User: The target is a glutaredoxin domain-containing protein: MLEIFGWDPEDFRCGPCLKAKRLAETRGMVYDFIPLAKEKIEENHALNREELEKRMAEHAIELKTLPQIFFDGKLIGGFDDFKAKIQALEEERWNRM

The starting antibody Fv, numbered sequentially along each chain: VH: QVQLQQWGAGLLKPSETLSLTCAVYGGSFDDYFWSWIRQPPGKGLEWIGEIDPSGGTDYNPSLKSRVTMSVDTSKNQFSLKVSSVTAADTAVYFCARDGTGPPLMGVWGKGTTVTVSS VL: QSVLTQPPSASGTPGQRVSISCSGSSSDFFSLNVWWYQQLPGTAPKLLIFANNQRPSGVPDRFSGSKSGTSASLAISGLRSEDEADYYCAAYEISNFAFVFGTGTKVTVL

Here is the predicted structure of the unmutated complex.
């Protein structure tokens, strides 16, 4: 299960968050989008931030930017890390053909 | 239902700058990428580029040096500029919604014919 | 830049099945979802198939799509005169963040 923690688009415009969603969808990956807020923080945003900070700390990583992407509970990283992971997997499959 | 309305100058001289605008009605602007696509007479579709609502862009590598896209989020509009046009830039230009969900580019404008004279 | 190659033309008589291929030239296409667009003369393209084999509401079930590896196919069964149009595959190329249209196929109904 792919999980994308990102900025709520009703609160903050996040290009990399949109790119992460599109990368998942163009690869047919099912994902959950888990919103945080920067300006108009509601209770769900605060709970999501606490969960994200807890999970990042379990990986010994300080939360600095969004998005942050997890696959099967394992941290991939931000959008650039997610893109690099997908590119590497696709190149590996191509080379095995 | 989402509609795209596009406008801009249709007749240009070589070396001028092509400028087109697309307005978005009846839907969210902030959850999508917005794209421009062109089609020369009798030829296929060519993707020009896309812009996100924060102003981040990605362009077709073959056009990148001449293309600039922009957004005006207060008006739900996005725009295309192509500098230093030649006859090769004569085409019908379409704007489209390029979403993060299916379908990708499922909503298109009606097209604007741009002719570059000799 | 990656290329999605289609045959330039395809034809059939009413009632026949016509298939259009779409082949990718790079590793970017191995796991890509493929879209198909129909363009009737003088109109904007219309989304016909998304995510390889999904039909939007209002698209007849005689249109079907499939993908295996870097190759995709659109099939039109029960060909009708109104199916005479240009058809384009498309996919998102990761390495350049580019959306790529196929070279296009003109379908003629004989």
């Amino acid at each position: 299960m792919l999980e994308i923690f990102g900025w709520d688009p009703e609160d903050f415009r996040c290009g990399p968050c949109l790119k992460a969603k599109r990368l998942a969808e163009t690869r047919g990956m099912v994902y959950d989008f888990i919103p945080l807020a920067k300006e108009k923080i509601e209770e769900n945003h605060a709970l999501n931030r606490e969960e994200l900070e807890k999970r990042m700390a379990e990986h010994a990583i300080e939360l600095k930017t969004l998005p942050q992407i997890f696959f099967d509970g394992k941290l991939i990283g931000g959008f650039d890390d997610f893109k690099a992971k997908i590119q590497a997997l696709e190149e590996e499959r191509w080379n095995r053909m | 239902q989402v509609q795209l309305q596009q406008w801009g100058a249709g007749l240009l001289k070589p070396s001028e700058t092509l400028s087109l605008t697309c307005a978005v009605y009846g839907g969210s602007f902030d959850d999508y990428f917005w794209s421009w696509i062109r089609q020369p007479p009798g030829k296929g579709l060519e993707w020009i580029g896309e812009i996100d609502p924060s102003g981040g862009t990605d362009y077709n590598p073959s056009l990148k040096s001449r293309v600039t896209m922009s957004v005006d989020t207060s008006k739900n509009q996005f725009s295309l500029k192509v500098s230093s046009v030649t006859a090769a830039d004569t085409a019908v230009y379409f704007c489209a919604r390029d979403g993060t969900g299916p379908p990708l580019m499922g909503v298109w404008g009606k097209g604007t014919t741009v002719t570059v004279s000799s | 830049q990656s290329v999605l190659t289609q045959p330039p033309s395809a034809s059939g008589t009413p009632g026949q099945r016509v298939s259009i291929s779409c082949s990718g030239s790079s590793s970017d296409f191995f796991s890509l979802n493929v879209w198909w667009y129909q363009q009737l003369p003088g109109t904007a393209p219309k989304l016909l198939i998304f995510a390889n084999n999904q039909r939007p509401s209002g698209v007849p079930d005689r249109f079907s799509g499939s993908k295996s590896g870097t190759s995709a196919s659109l099939a039109i069964s029960g060909l009708r005169s109104e199916d005479e149009a240009d058809y384009y595959c498309a996919a998102y190329e990761i390495s350049n963040f580019a959306f790529v249209f196929g070279t296009g196929t003109k379908v003629t109904v004989l």

All structures and binding effects here are computed, not measured.

The first trial is VL p.Ile94Phe. The isoleucine rests against target Leu23, Arg27, Lys83 and Gln87. Is predicted binding weaker or stronger?

Advisor: Weaker. The phenylalanine cannot be placed reliably, so its contacts are unknown. The ring may be too bulky for this site.

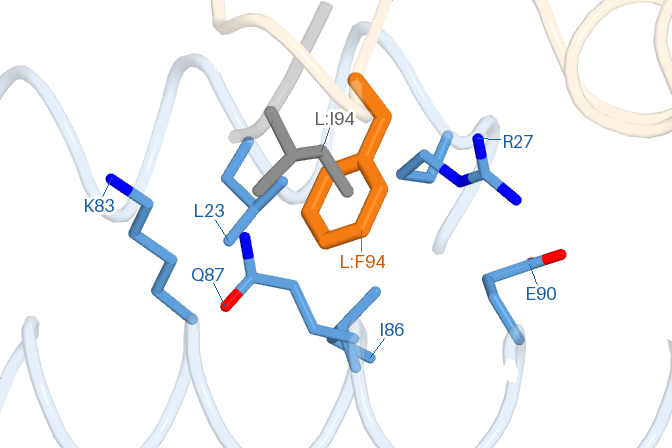
VL p.Ile94Phe, old side chain gray and new orange, with target residues including Leu23, Arg27 and Lys83 in blue. Throughout, dashed lines are the polar contacts of just the one model drawn; the text goes by what most predictions agree on, which may be fewer bonds.

User: VL Ser27 touches target Trp94. Is the interaction likely to be reinforced by p.Ser27Thr?

Advisor: No, likely left as is, so the starting design remains the reference. Threonine keeps that contact, while VL Ser31 loses its hydrogen bond to target Arg93. The extra methyl seems to add little.

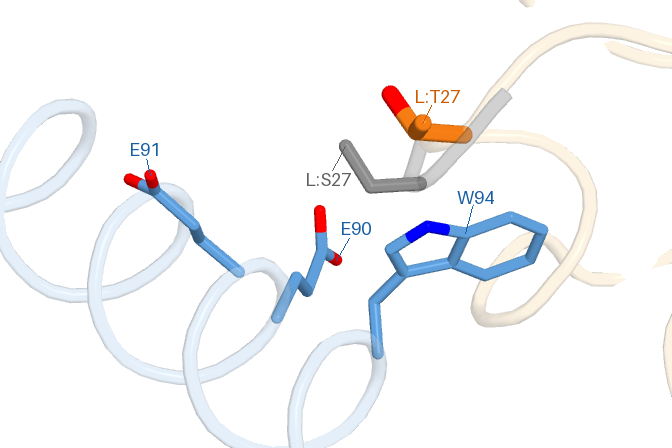
VL p.Ser27Thr beside target Glu90, Glu91 and Trp94.

User: VH Gly101 makes a backbone hydrogen bond to target Glu25. Would swapping the reference for the p.Gly101Arg variant improve predicted binding?

Advisor: Yes, an improvement, and it becomes the reference. Arginine only grazes Glu25, but VH Pro103 now meets that residue, VH Ser54 reaches target Arg13, and VL Trp35 reaches target Thr26. The benefit may be indirect, through a reshaped loop.

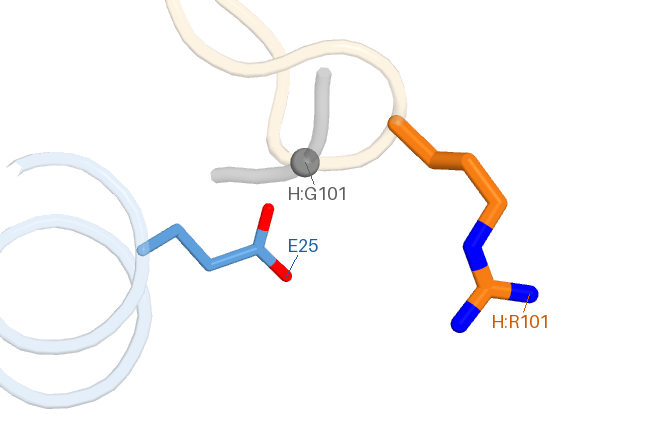
VH p.Gly101Arg beside target Glu25.

User: VL Leu32 lies against target Arg27. Does p.Leu32Ala hurt predicted binding?

Advisor: No, it helps greatly and is carried forward. Alanine just brushes target Thr26, Arg27 and Glu90. VL Asp28 gains a backbone hydrogen bond to target Arg27 and is no longer close to the like-charged Glu90. A smaller side chain probably lets the loop settle better.

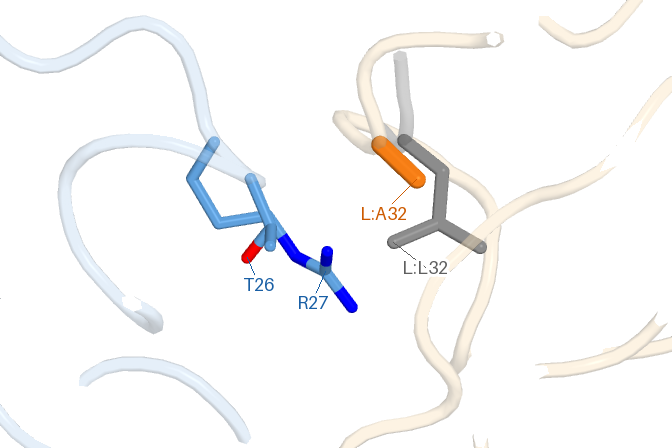
VL p.Leu32Ala beside target Thr26 and Arg27.

User: VL Ile94 now contacts target Leu23, Arg27, Lys83, Ile86 and Gln87. Could p.Ile94Tyr give a tighter hold?

Advisor: No, a far looser hold is predicted. Tyrosine keeps those neighbors and adds target Glu90, so lost contacts are not the explanation. As with phenylalanine, an aromatic ring may fit poorly between these helices.

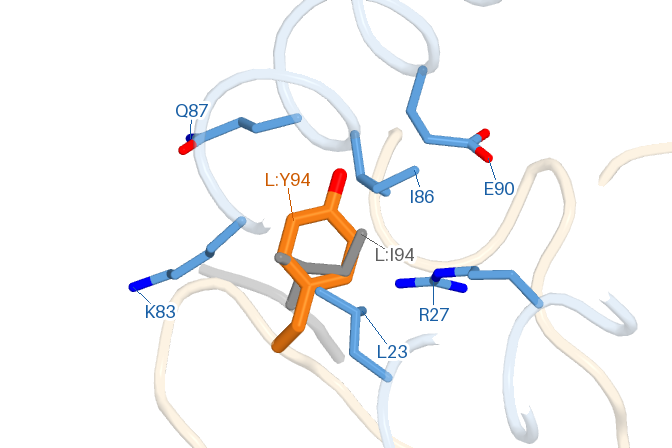
VL p.Ile94Tyr among target Leu23, Arg27, Lys83, Ile86, Gln87 and Glu90.

User: VL Tyr92 touches target Arg22 and Thr26, hydrogen-bonding to Arg22 and, through backbone, to Arg27. Weaker or stronger with p.Tyr92Phe?

Advisor: Weaker, by prediction. Phenylalanine retains the Thr26 contact and the backbone bond but loses Arg22 entirely. The missing hydroxyl likely anchors that arginine.

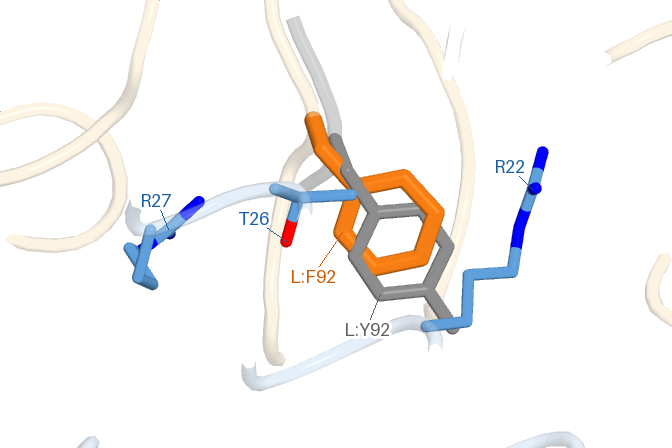
VL p.Tyr92Phe beside target Arg22, Thr26 and Arg27.

User: VH Phe33 covers target Leu18, Lys19 and Arg22. Is p.Phe33Glu likely to reinforce the interaction?

Advisor: No, it likely undermines it. Glutamate forms a salt bridge with Arg22 but gives up the packing. A charge pair apparently cannot replace nonpolar contact with the leucine and the hydrocarbon stems of lysine and arginine.

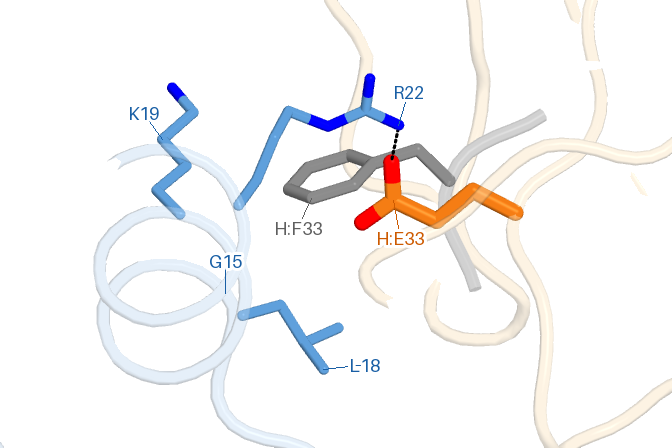
VH p.Phe33Glu beside target Gly15, Leu18, Lys19 and Arg22.

User: VH Thr100 sits against target Lys21 and Arg22. Would the p.Thr100Asn variant improve on the reference?

Advisor: No, a predicted setback. Asparagine keeps Lys21 but loses Arg22. Threonine's branched shape and methyl group may suit this helix face better than a polar amide does.

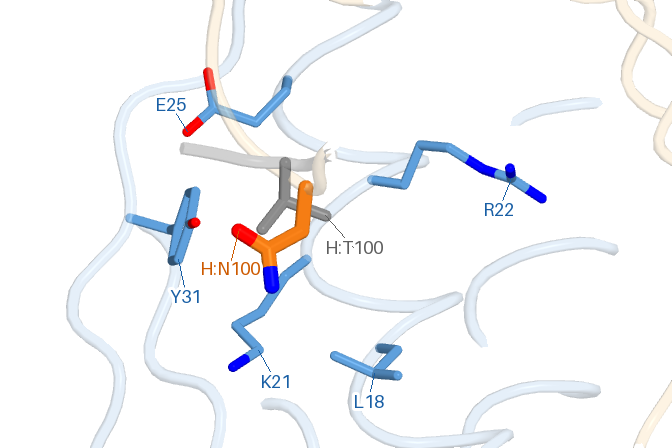
VH p.Thr100Asn near target Leu18, Lys21, Arg22, Glu25 and Tyr31.

User: VL Asn33 hydrogen-bonds to the backbone of target Glu25, and both touches target Thr26 and bonds with it backbone to backbone. Does p.Asn33Pro hurt binding?

Advisor: Yes, it hurts predicted binding badly. Proline rests on target Thr26 and Arg27, but the hydrogen bonds vanish. The likely cause is that proline has neither a backbone NH nor a side-chain amide.

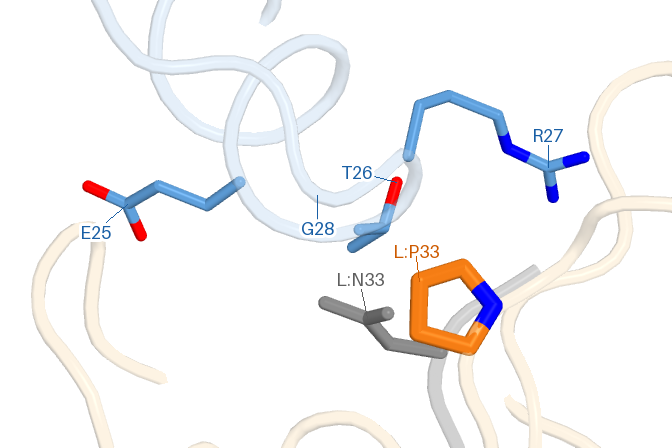
VL p.Asn33Pro beside target Glu25, Thr26, Arg27 and Gly28.

User: VH Asp30 lies against target Arg13 in a salt bridge. Could p.Asp30Asn tighten the hold?

Advisor: No, the modelled hold stays similar, and the reference stands. Asparagine hydrogen-bonds to Arg13, which may make up for the lost charge pair.

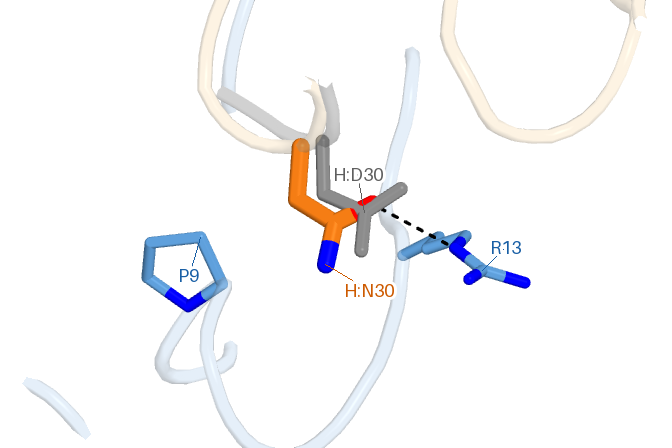
VH p.Asp30Asn beside target Pro9 and Arg13.

User: VL Ala32 only skims target Thr26, Arg27 and Glu90. Weaker or stronger with p.Ala32Asp?

Advisor: Predicted weaker, despite a new salt bridge to Arg27. That arginine loses its backbone hydrogen bond with VL Tyr92 and its contact with VL Ile94, and VL Asp28 again lies near target Glu90. Together with the leucine result, this suggests that larger side chains here disturb their neighbors.

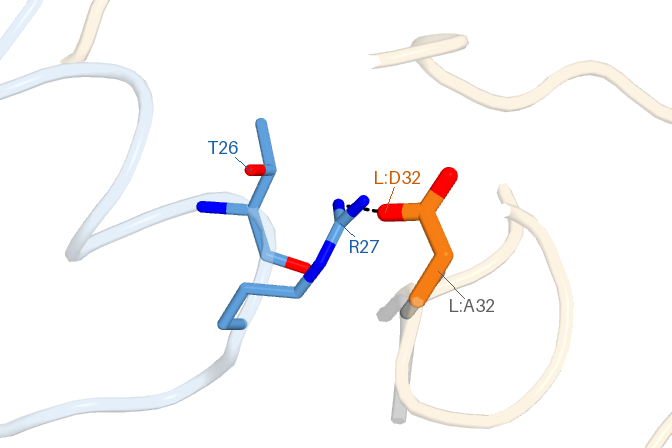
VL p.Ala32Asp beside target Thr26 and Arg27.

User: VL Phe99 has no lasting contact with the target. Is the interaction likely to be reinforced by p.Phe99Trp?

Advisor: Yes, likely reinforced, and this becomes the reference. Tryptophan reaches target Thr26. Meanwhile, VH Thr100 gains contact with target Leu18 and a backbone hydrogen bond to target Tyr31, and VH Pro102 meets target Glu25. The larger ring may fill a gap and reposition that VH loop.

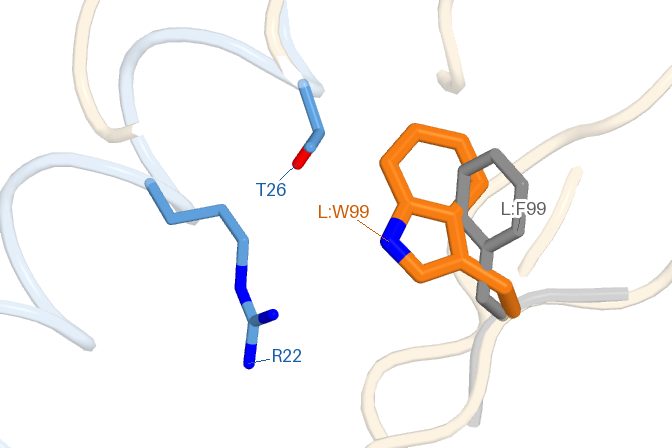
VL p.Phe99Trp beside target Arg22 and Thr26.

User: VH Asp30 still forms its salt bridge with target Arg13. Would replacing this reference with its p.Asp30Asn variant improve binding?

Advisor: No, it is predicted to be a lateral change, so aspartate stays. Asparagine hydrogen-bonds to Arg13 and touches target Pro9, while VH Ser28 bonds to target Glu10. Again, the charge seems dispensable.

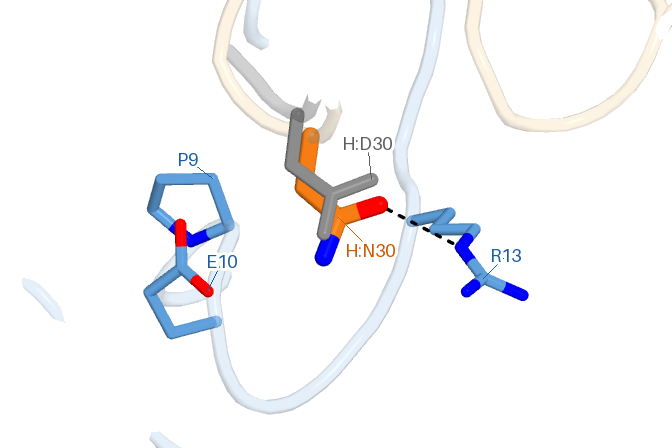
VH p.Asp30Asn beside target Pro9, Glu10 and Arg13.

User: This trial combines VH p.Phe33Leu and VL p.Phe97Asp. VH Phe33 contacts target Leu18, Lys19 and Arg22; VL Phe97 contacts target Lys19, Phe79 and Lys83. Does the pair hurt binding?

Advisor: No, it is predicted to help, and both mutations join the reference. Leucine keeps the same partners, while aspartate trades the ring's packing for a salt bridge to target Lys83. Preserved nonpolar contact plus a new charge pair could explain the gain, but neither mutation can be credited alone.

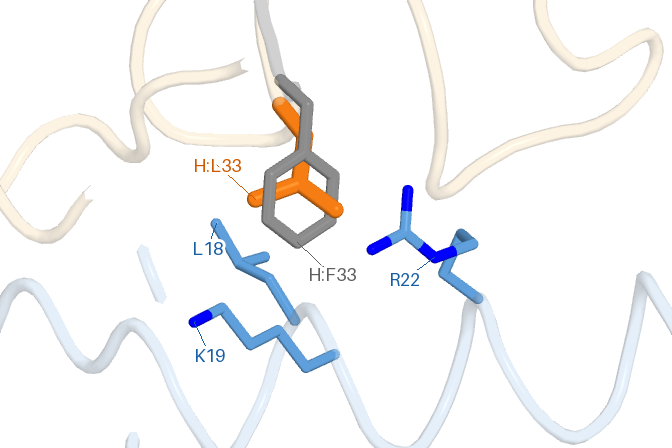
VH p.Phe33Leu beside target Leu18, Lys19 and Arg22.

User: VL Phe30 leans on target Arg93, Trp94 and Met97. Could p.Phe30Met give a tighter hold?

Advisor: No, the expected hold stays similar, so phenylalanine remains. Methionine keeps those partners and adds target Glu90, but VL Ser27 loses that glutamate and VL Asp28 loses a salt bridge to target Arg27. The gains and losses may cancel.

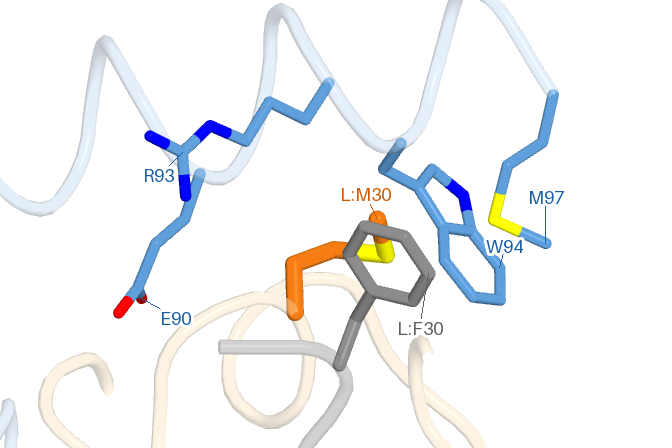
VL p.Phe30Met beside target Glu90, Arg93, Trp94 and Met97.

User: Which design comes out best overall?

Advisor: The one carrying VH p.Phe33Leu and p.Gly101Arg with VL p.Leu32Ala, p.Phe97Asp and p.Phe99Trp. It is predicted to bind far better than the start, with a confidently modelled interface.

Its sequence: VH: QVQLQQWGAGLLKPSETLSLTCAVYGGSFDDYLWSWIRQPPGKGLEWIGEIDPSGGTDYNPSLKSRVTMSVDTSKNQFSLKVSSVTAADTAVYFCARDGTRPPLMGVWGKGTTVTVSS VL: QSVLTQPPSASGTPGQRVSISCSGSSSDFFSANVWWYQQLPGTAPKLLIFANNQRPSGVPDRFSGSKSGTSASLAISGLRSEDEADYYCAAYEISNDAWVFGTGTKVTVL

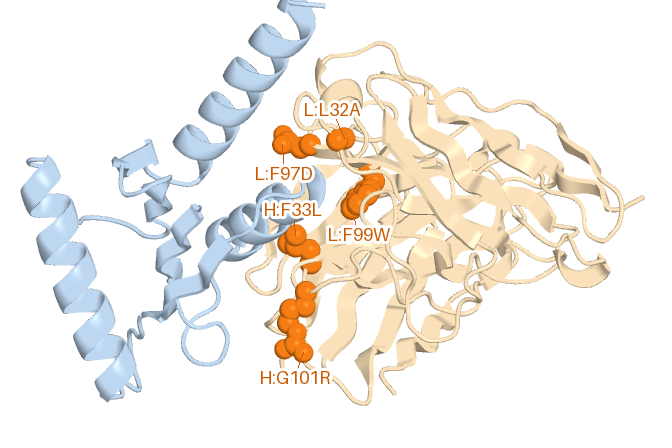
The final complex, target pale blue and binder pale orange, with side chains that differ from the start as orange spheres.

User: What does this target want from a binder?

Advisor: The predictions favor a close fit along the target helix spanning Leu18 to Arg27. That means a nonpolar side chain at VH position 33, threonine at VH 100, and isoleucine at VL 94, which also reaches the helix bearing target Lys83. They favor keeping the hydrogen bonds of VL Asn33 and Tyr92, with a small alanine at VL 32, a large tryptophan at VL 99, and arginine over glycine at VH 101. Aspartate at VL 97 has support only alongside VH Leu33.

Other positions appear more tolerant: VH 30 accepts aspartate or asparagine, VL 27 serine or threonine, and VL 30 phenylalanine or methionine.

The predictions argue against phenylalanine or tyrosine at VL 94, proline at VL 33, and removing the hydroxyl of VL Tyr92. They also disfavor acidic residues at VH 33 and VL 32, where a new salt bridge comes at the cost of existing contacts.